Substitutions in a minibinder for an Fe/B12-binding protein

The target is an Fe/B12 periplasmic-binding domain-containing protein from Nitrosomonadales.

Target sequence: MRAYFQIAAAPLLTVNDAHIVSDVLRLCGAQNVFAAVPLLTPAISNEALVKENPQLMLAVAATHEQEEETKKIWRGLPLIAARQGRMAFIHPDLISRSTPRILLGAKRICEQIESARH

Starting binder: MRRRNRREKFVVESPDGLFRAVVEVTPDGFRFYSKSPDSKEEAERMRGIIRELIRYLRERYGDDWLEMFRAFFRIFVRYVYKDYEYEEEEEE

Co-folded model of the target and the binder:
Amino acid sequence: MRAYFQIAAAPLLTVNDAHIVSDVLRLCGAQNVFAAVPLLTPAISNEALVKENPQLMLAVAATHEQEEETKKIWRGLPLIAARQGRMAFIHPDLISRSTPRILLGAKRICEQIESARH
Amino acid sequence: MRRRNRREKFVVESPDGLFRAVVEVTPDGFRFYSKSPDSKEEAERMRGIIRELIRYLRERYGDDWLEMFRAFFRIFVRYVYKDYEYEEEEEE
């Protein structure tokens, strides 16, 4: 499953293969579409995102309002995952800090990948 | 299967020896304990997290749940305790 993980917008920030999220994606049977970018948290363009056209889109969001704003932005782009509603969100407390809650963040990511397969 | 005395032990220890955490996992459940002057609340939170993870893994992965737990825990240690000593033991 080809997946995109967004840690911030404006500019779009994602993660490369050295990031914990990329290891979690791999454990859960997914591939980070930006794994090969040589910076840990690179800024990418909308054009680069559209070119990759991932099957599943994940983002950090702390609130429902942030989730809806992100969905609105993604739906404004020609992305198959947005058209199919394959958009999911992880609370920053579960993944953005080196804390034990990372185990729950990883669980959440695996749940979303498994849901997207079915 | 019927290896009910089998257990896996995951040990993390800080370089200065002031922090040590142990997770012991068996088919019946788990134990978690840690050594730190100020970590009793953190230890209880960690037990809750481990309990939730194991419940999920047993439900989702059945007989493979322990292999998946090991994989999750290895990622966790690599990123949260990267400078710490880490040991895995399997005992029967």

Every structure and outcome here is a computed prediction, with nothing measured in a laboratory.

1. Binder Gly48 has no steady contact, while Tyr79 lies against target His19, Ile20 and Asp23, hydrogen-bonding to Asp23 and the Ala18 backbone. Could p.Gly48Ala with p.Tyr79Ala cost the binder some grip? Result: No, the predicted grip holds about steady, and the start remains the parent sequence. Ala79 touches target Ile20 and makes a backbone hydrogen bond to Ser98, so the tyrosine seems dispensable here.

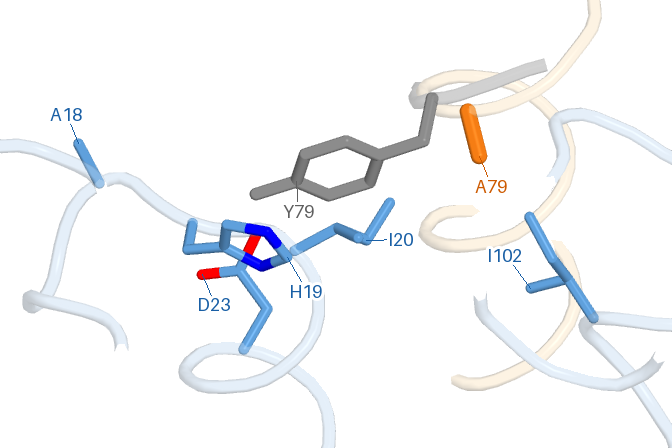
p.Tyr79Ala near target Ala18, His19, Ile20 and Asp23, with the old side chain gray, the new one orange and target residues blue. Dashes in these pictures mark polar contacts in a single prediction; the description keeps to bonds found in a majority of the models.

2. Binder Glu42 grazes target Pro100, and Val80 rests on Ser98. True or false: the p.Glu42Lys, p.Val80Ile mutant and the parent sequence bind about equally? Result: False; predicted binding is worse. Lys42 makes no steady contact, while Ile80 reaches target Ser98, Thr99 and Ile102. The added contacts do not explain the decline.

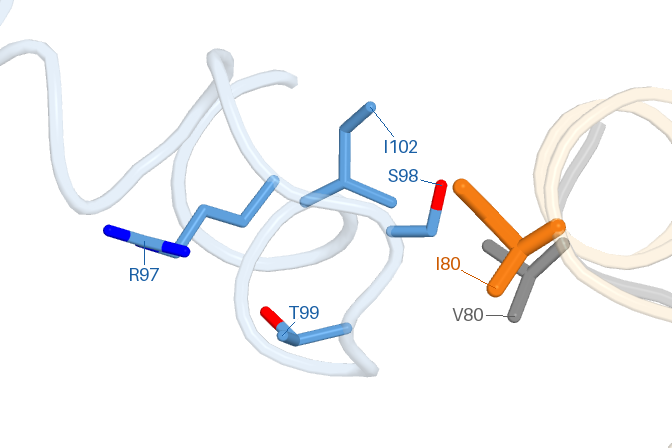
p.Val80Ile beside target Ser98, Thr99 and Ile102.

3. Binder Glu52 forms a salt bridge with target Lys107, Tyr56 meets Lys107 and Glu111, Phe72 covers Leu27, Ala106 and Cys110, and Tyr79 bonds to Asp23. Do p.Glu52Trp, p.Tyr56Asp, p.Phe72Glu and p.Tyr79His weaken or strengthen the grip? Result: They weaken it greatly in the prediction. The binder docks differently, with Trp52 near target Ile20 and Glu72 bonding to the backbone from Arg101 to Leu103. A charge probably suits Phe72's hydrophobic site poorly, though the other substitutions may contribute.

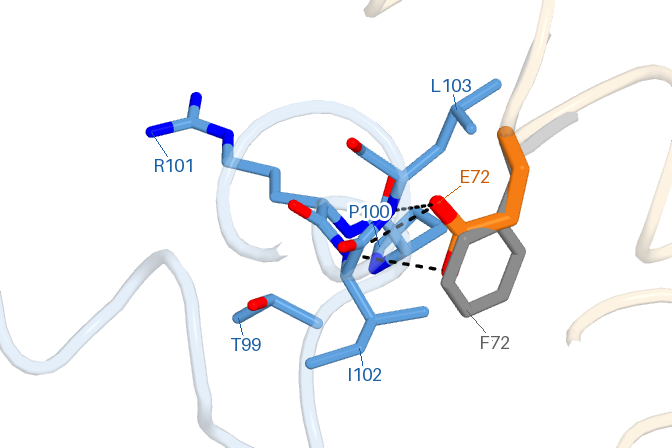
p.Phe72Glu near target Pro100, Arg101, Ile102 and Leu103, with the old binder laid onto the new pose.

4. Binder Ile49 and Phe76 both contact target Pro100 and Leu103, Ala71 meets Leu27, and Tyr79 lies by Asp23. Could p.Ile49Trp, p.Ala71Tyr, p.Phe76Leu and p.Tyr79His loosen the hold? Result: Yes, the predicted hold is far weaker. No reliable arrangement emerges. Large rings at 49 and 71 may crowd the interface, but neither is tested alone.

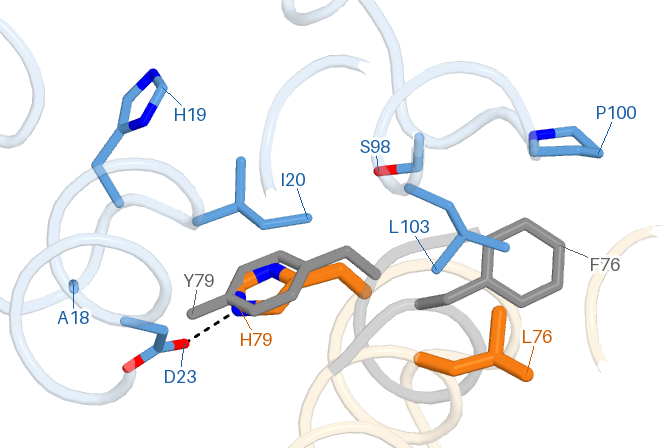
p.Tyr79His and p.Phe76Leu near target Ile20, Asp23, Pro100 and Leu103.

5. Binder Arg60 skims target Glu114, Phe76 covers Pro100 and Leu103, and Arg78 and Tyr79 both engage Asp23. The claim is that p.Arg60Asn, p.Phe76His, p.Arg78Ser and p.Tyr79Met leave binding about the same. True or false? Result: False; the mutant is predicted to bind far worse. Its placement is uncertain. Removing both side-chain bonds to target Asp23 while making position 76 more polar could be responsible.

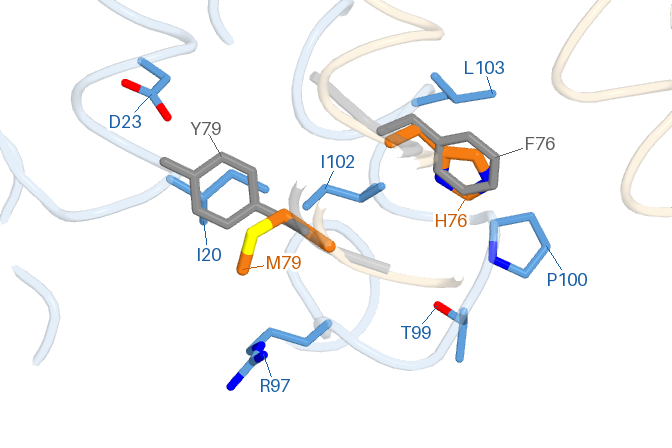
p.Tyr79Met and p.Phe76His near target Ile20, Asp23, Pro100 and Leu103.

6. Binder Pro27 and Gly48 lack steady contacts, whereas Arg78 pairs with target Asp23 and Tyr79 hydrogen-bonds to it. Would you say p.Pro27Ala, p.Gly48Glu, p.Arg78Lys and p.Tyr79Ala weaken or strengthen the grip? Result: Neither; the computed grip is essentially unchanged, and the parent sequence stays. Lys78 keeps the salt bridge and touches target Ile20, while Ala79 meets Ile102. Conserving the positive charge may help the binder tolerate losing the tyrosine.

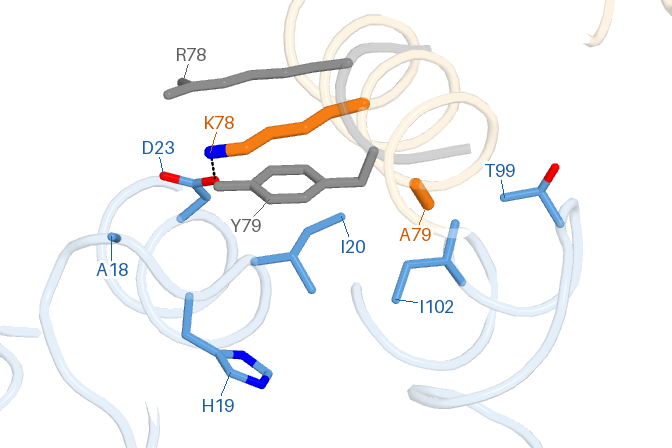
p.Tyr79Ala and p.Arg78Lys near target Ile20, Asp23 and Ile102.

7. Binder Ile75 nestles among target Ile20, Asp23, Val24 and Leu27, with Tyr79 alongside. Could p.Ile75Tyr and p.Tyr79Met cost some grip? Result: Yes, the predicted grip loosens sharply. The complex cannot be modelled with confidence. Since position 79 tolerates alanine, an oversized ring at 75 is the likelier cause, although methionine is not cleared.

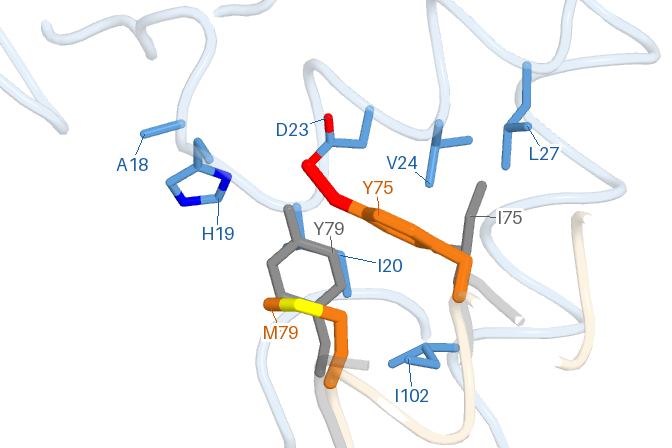
p.Ile75Tyr and p.Tyr79Met near target Ile20, Asp23, Val24 and Leu27.

8. Binder Ala21 and Ile50 have no steady contacts, Tyr56 lies against target Lys107 and Glu111, and Phe76 against Pro100 and Leu103. True or false: the p.Ala21Gln, p.Ile50Leu, p.Tyr56Phe, p.Phe76Tyr mutant binds about as well as the parent sequence? Result: False; predicted binding is better, and all four substitutions enter the parent sequence. Phe56 adds target Cys110, Leu50 brushes Leu103, Tyr76 keeps both partners, and Gln21 makes no steady contact. Dropping the hydroxyl at 56 may let the ring sit closer, but the credit cannot be divided.

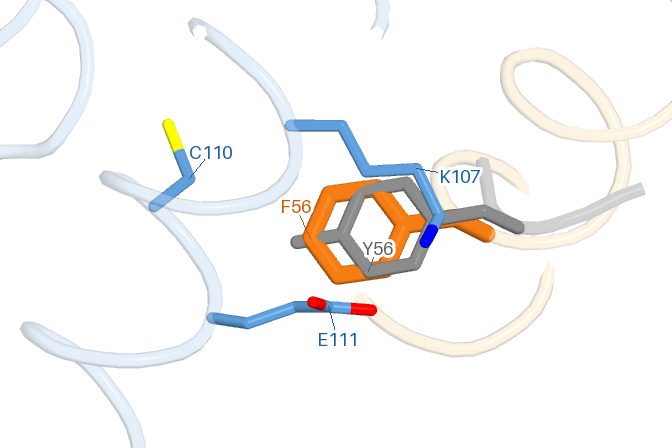
p.Tyr56Phe beside target Lys107, Cys110 and Glu111.

9. Binder Leu53 contacts target Leu103, and Ala71 contacts Leu27. Do p.Leu53Val and p.Ala71Gly weaken or strengthen the hold? Result: They strengthen the predicted hold, and both join the parent sequence. Val53 keeps target Leu103, while Gly71 only grazes Leu27. Elsewhere, binder Tyr61 gains a hydrogen bond to target Glu114, and Phe72 reaches Leu103. Smaller residues may let the two binder helices settle more snugly against the target.

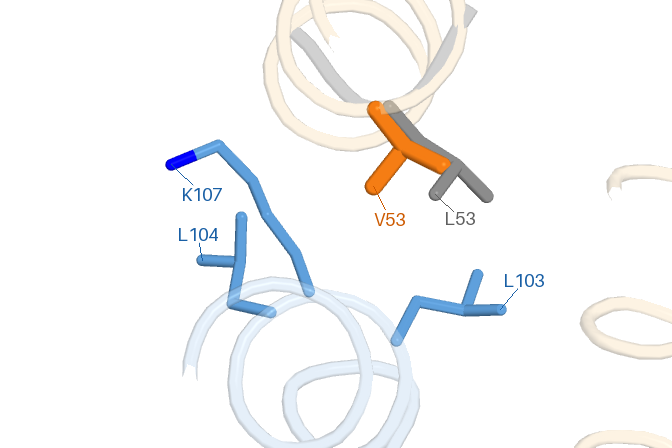
p.Leu53Val near target Leu103, Leu104 and Lys107.

10. Binder Val11 has no steady contact, Phe56 meets target Lys107, Cys110 and Glu111, Tyr76 now covers Pro100, Ile102 and Leu103, and Tyr79 bonds to Ala18 and Asp23. Could p.Val11Ile, p.Phe56Trp, p.Tyr76Gly and p.Tyr79Ala reduce the grip? Result: Yes, the modelled grip loosens. Trp56 keeps the same partners and Ala79 touches target Ile102, but Gly76 hardly reaches Ile102 and Leu103. Losing that ring probably leaves a hydrophobic patch poorly covered.

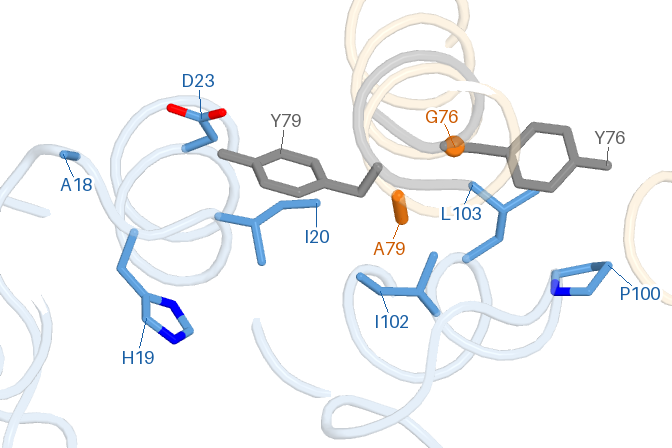
p.Tyr79Ala and p.Tyr76Gly near target Asp23, Pro100, Ile102 and Leu103.

11. Binder Phe56 spans target Lys107, Cys110 and Glu111, and Tyr76 spans Pro100, Ile102 and Leu103. The claim is that the p.Phe56Val, p.Tyr76Phe mutant matches the parent sequence. True or false? Result: False; it is predicted to bind worse. Val56 loses target Cys110, Phe76 loses Ile102, and binder Tyr61 loses its hydrogen bond to Glu114. Shorter reach at either position could account for this.

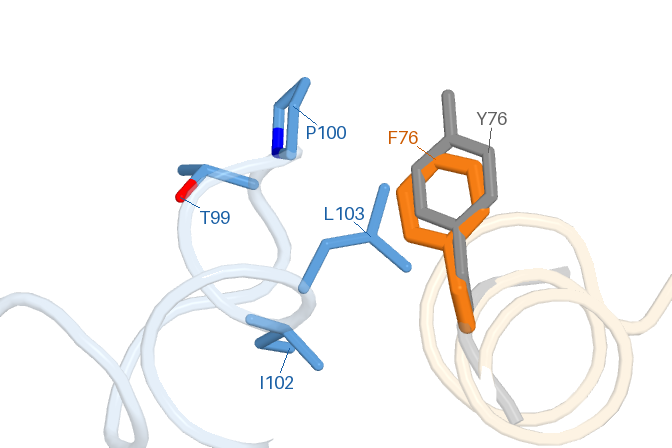
p.Tyr76Phe near target Pro100, Ile102 and Leu103.

12. Binder Arg20 and Glu85 lie on strands, without steady target contacts. Would p.Arg20Glu and p.Glu85His weaken or strengthen the grip? Result: Neither; the predicted grip is much the same, and the parent sequence is kept. The new residues also stay clear of the target, which probably explains why their charges matter little.

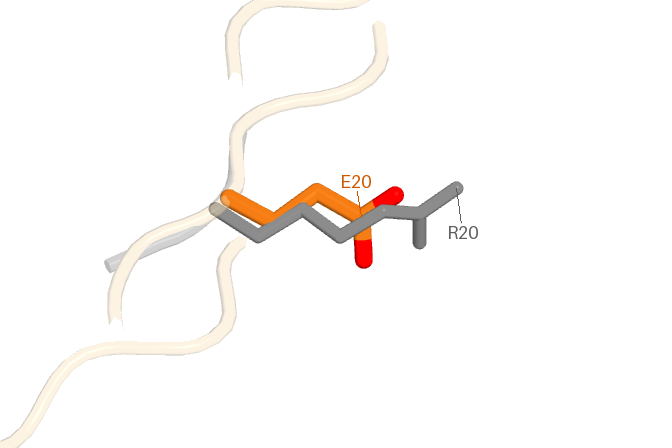
p.Arg20Glu, with no target residue close enough to be drawn.

13. Binder Leu50 lightly touches target Leu103, as Gly71 does Leu27. Could p.Leu50Lys and p.Gly71Lys cost the binder some hold? Result: Yes, a great deal of its predicted hold. No dependable docking is found. Long, charged side chains probably fit badly beside these target leucines, even where the old contact is light.

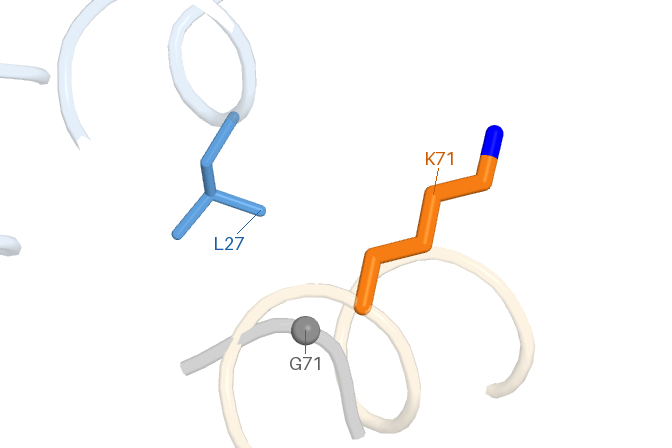
p.Gly71Lys beside target Leu27.

14. Binder Ile49 contacts target Pro100, Arg101, Leu103 and Leu104, Glu52 pairs with Lys107, Phe56 reaches Cys110 and Glu111, and Tyr76 covers Leu103. True or false: p.Ile49Leu, p.Glu52Asp, p.Phe56Val and p.Tyr76Leu leave binding about equal? Result: False; computed binding is worse. Leu76 keeps its partners, but Leu49 loses target Arg101 and Leu103, Asp52 loses the salt bridge, and Val56 retains only Lys107. Even chemically similar replacements seem to lack the shape or length needed here.

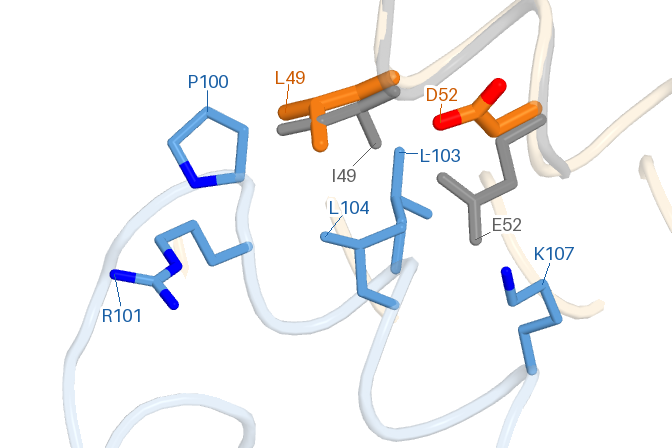
p.Ile49Leu and p.Glu52Asp near target Pro100, Leu103, Leu104 and Lys107.

15. Binder Met46 lies on target Pro100 and Leu103, Arg60 meets Glu114, Phe72 sits among Leu27, Leu103, Ala106, Lys107 and Cys110, and Arg78 pairs with Asp23. Do p.Met46Arg, p.Arg60Met, p.Phe72Tyr and p.Arg78Phe weaken or strengthen the grip? Result: They weaken the predicted grip severely. Arg46 only skims target Pro100, Met60 keeps Glu114, and Phe78 loses the salt bridge. Tyr72 hydrogen-bonds to the backbone of target Ala106 and Lys107 but loses Cys110. The new bonds apparently cannot offset the combined losses.

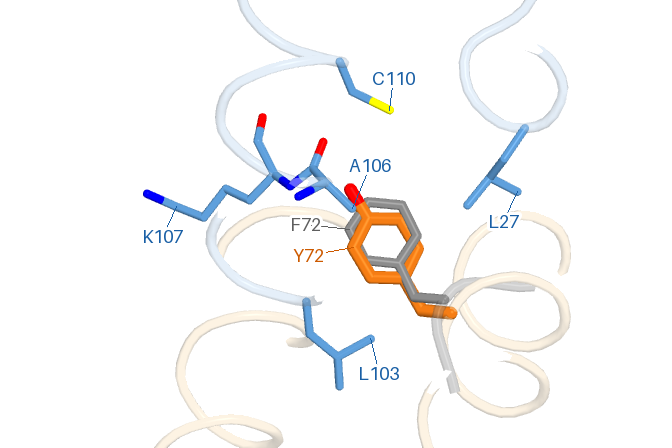
p.Phe72Tyr among target Leu27, Leu103, Ala106, Lys107 and Cys110.

16. Binder Glu52 touches target Leu104 and pairs with Lys107, while Phe56 meets Lys107, Cys110 and Glu111. Could p.Glu52Phe and p.Phe56Asp loosen the grip? Result: Yes, the modelled grip loosens. Phe52 keeps both contacts but cannot form the salt bridge, and Asp56 brings negative charge close to target Glu111. Both effects plausibly outweigh a new salt bridge from binder Arg60 to Glu111.

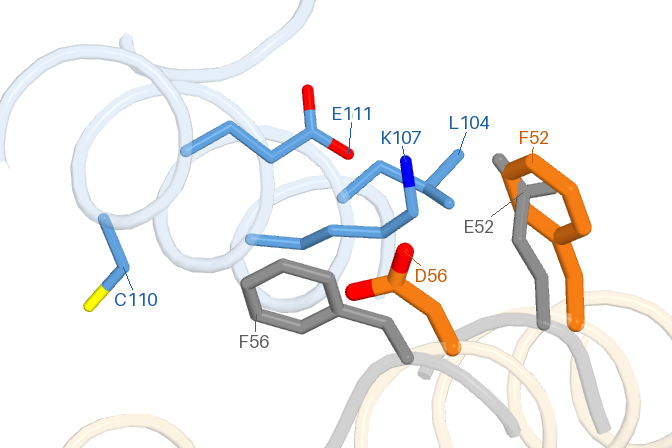
p.Phe56Asp and p.Glu52Phe near target Leu104, Lys107, Cys110 and Glu111.

The best design is the mutant from trial 9, predicted to bind far better than the start. It carries p.Ala21Gln, p.Ile50Leu, p.Leu53Val, p.Tyr56Phe, p.Ala71Gly and p.Phe76Tyr.

Final binder: MRRRNRREKFVVESPDGLFRQVVEVTPDGFRFYSKSPDSKEEAERMRGILREVIRFLRERYGDDWLEMFRGFFRIYVRYVYKDYEYEEEEEE

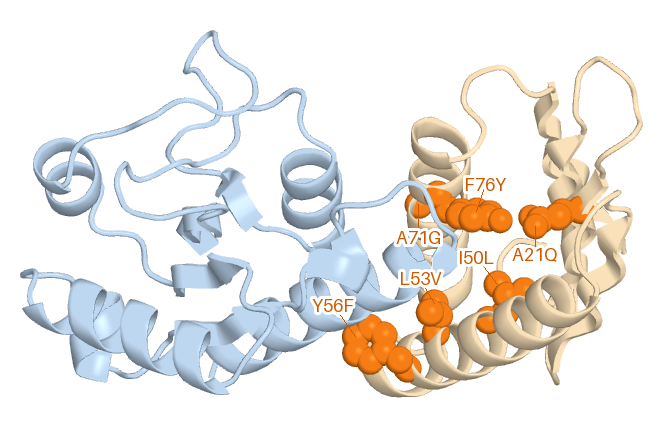
The final complex, with the target pale blue, the binder pale orange and side chains that differ from the start as orange spheres.

The predictions favor a hydrophobic center on two binder helices. Met46, Ile49, Val53 and Tyr76 cover the target's Pro100 to Leu104 stretch, Phe72 sits between target Leu27 and Cys110, Ile75 fits by Ile20 and Val24, and Phe56 reaches Cys110. Around that center, they favor binder Glu52 opposite target Lys107, arginine or lysine at 78 opposite Asp23, and Tyr61 bonding to Glu114. Small residues suit binder positions 53 and 71, and 79 tolerates alanine.

The predictions disfavor mutants with charges at binder positions 46, 50, 56, 71 or 72, bulky rings at 49, 71 or 75, no side chain at 76, or broken salt bridges to target Lys107 or Asp23. Because every mutant combines substitutions, these single-position preferences remain inferences.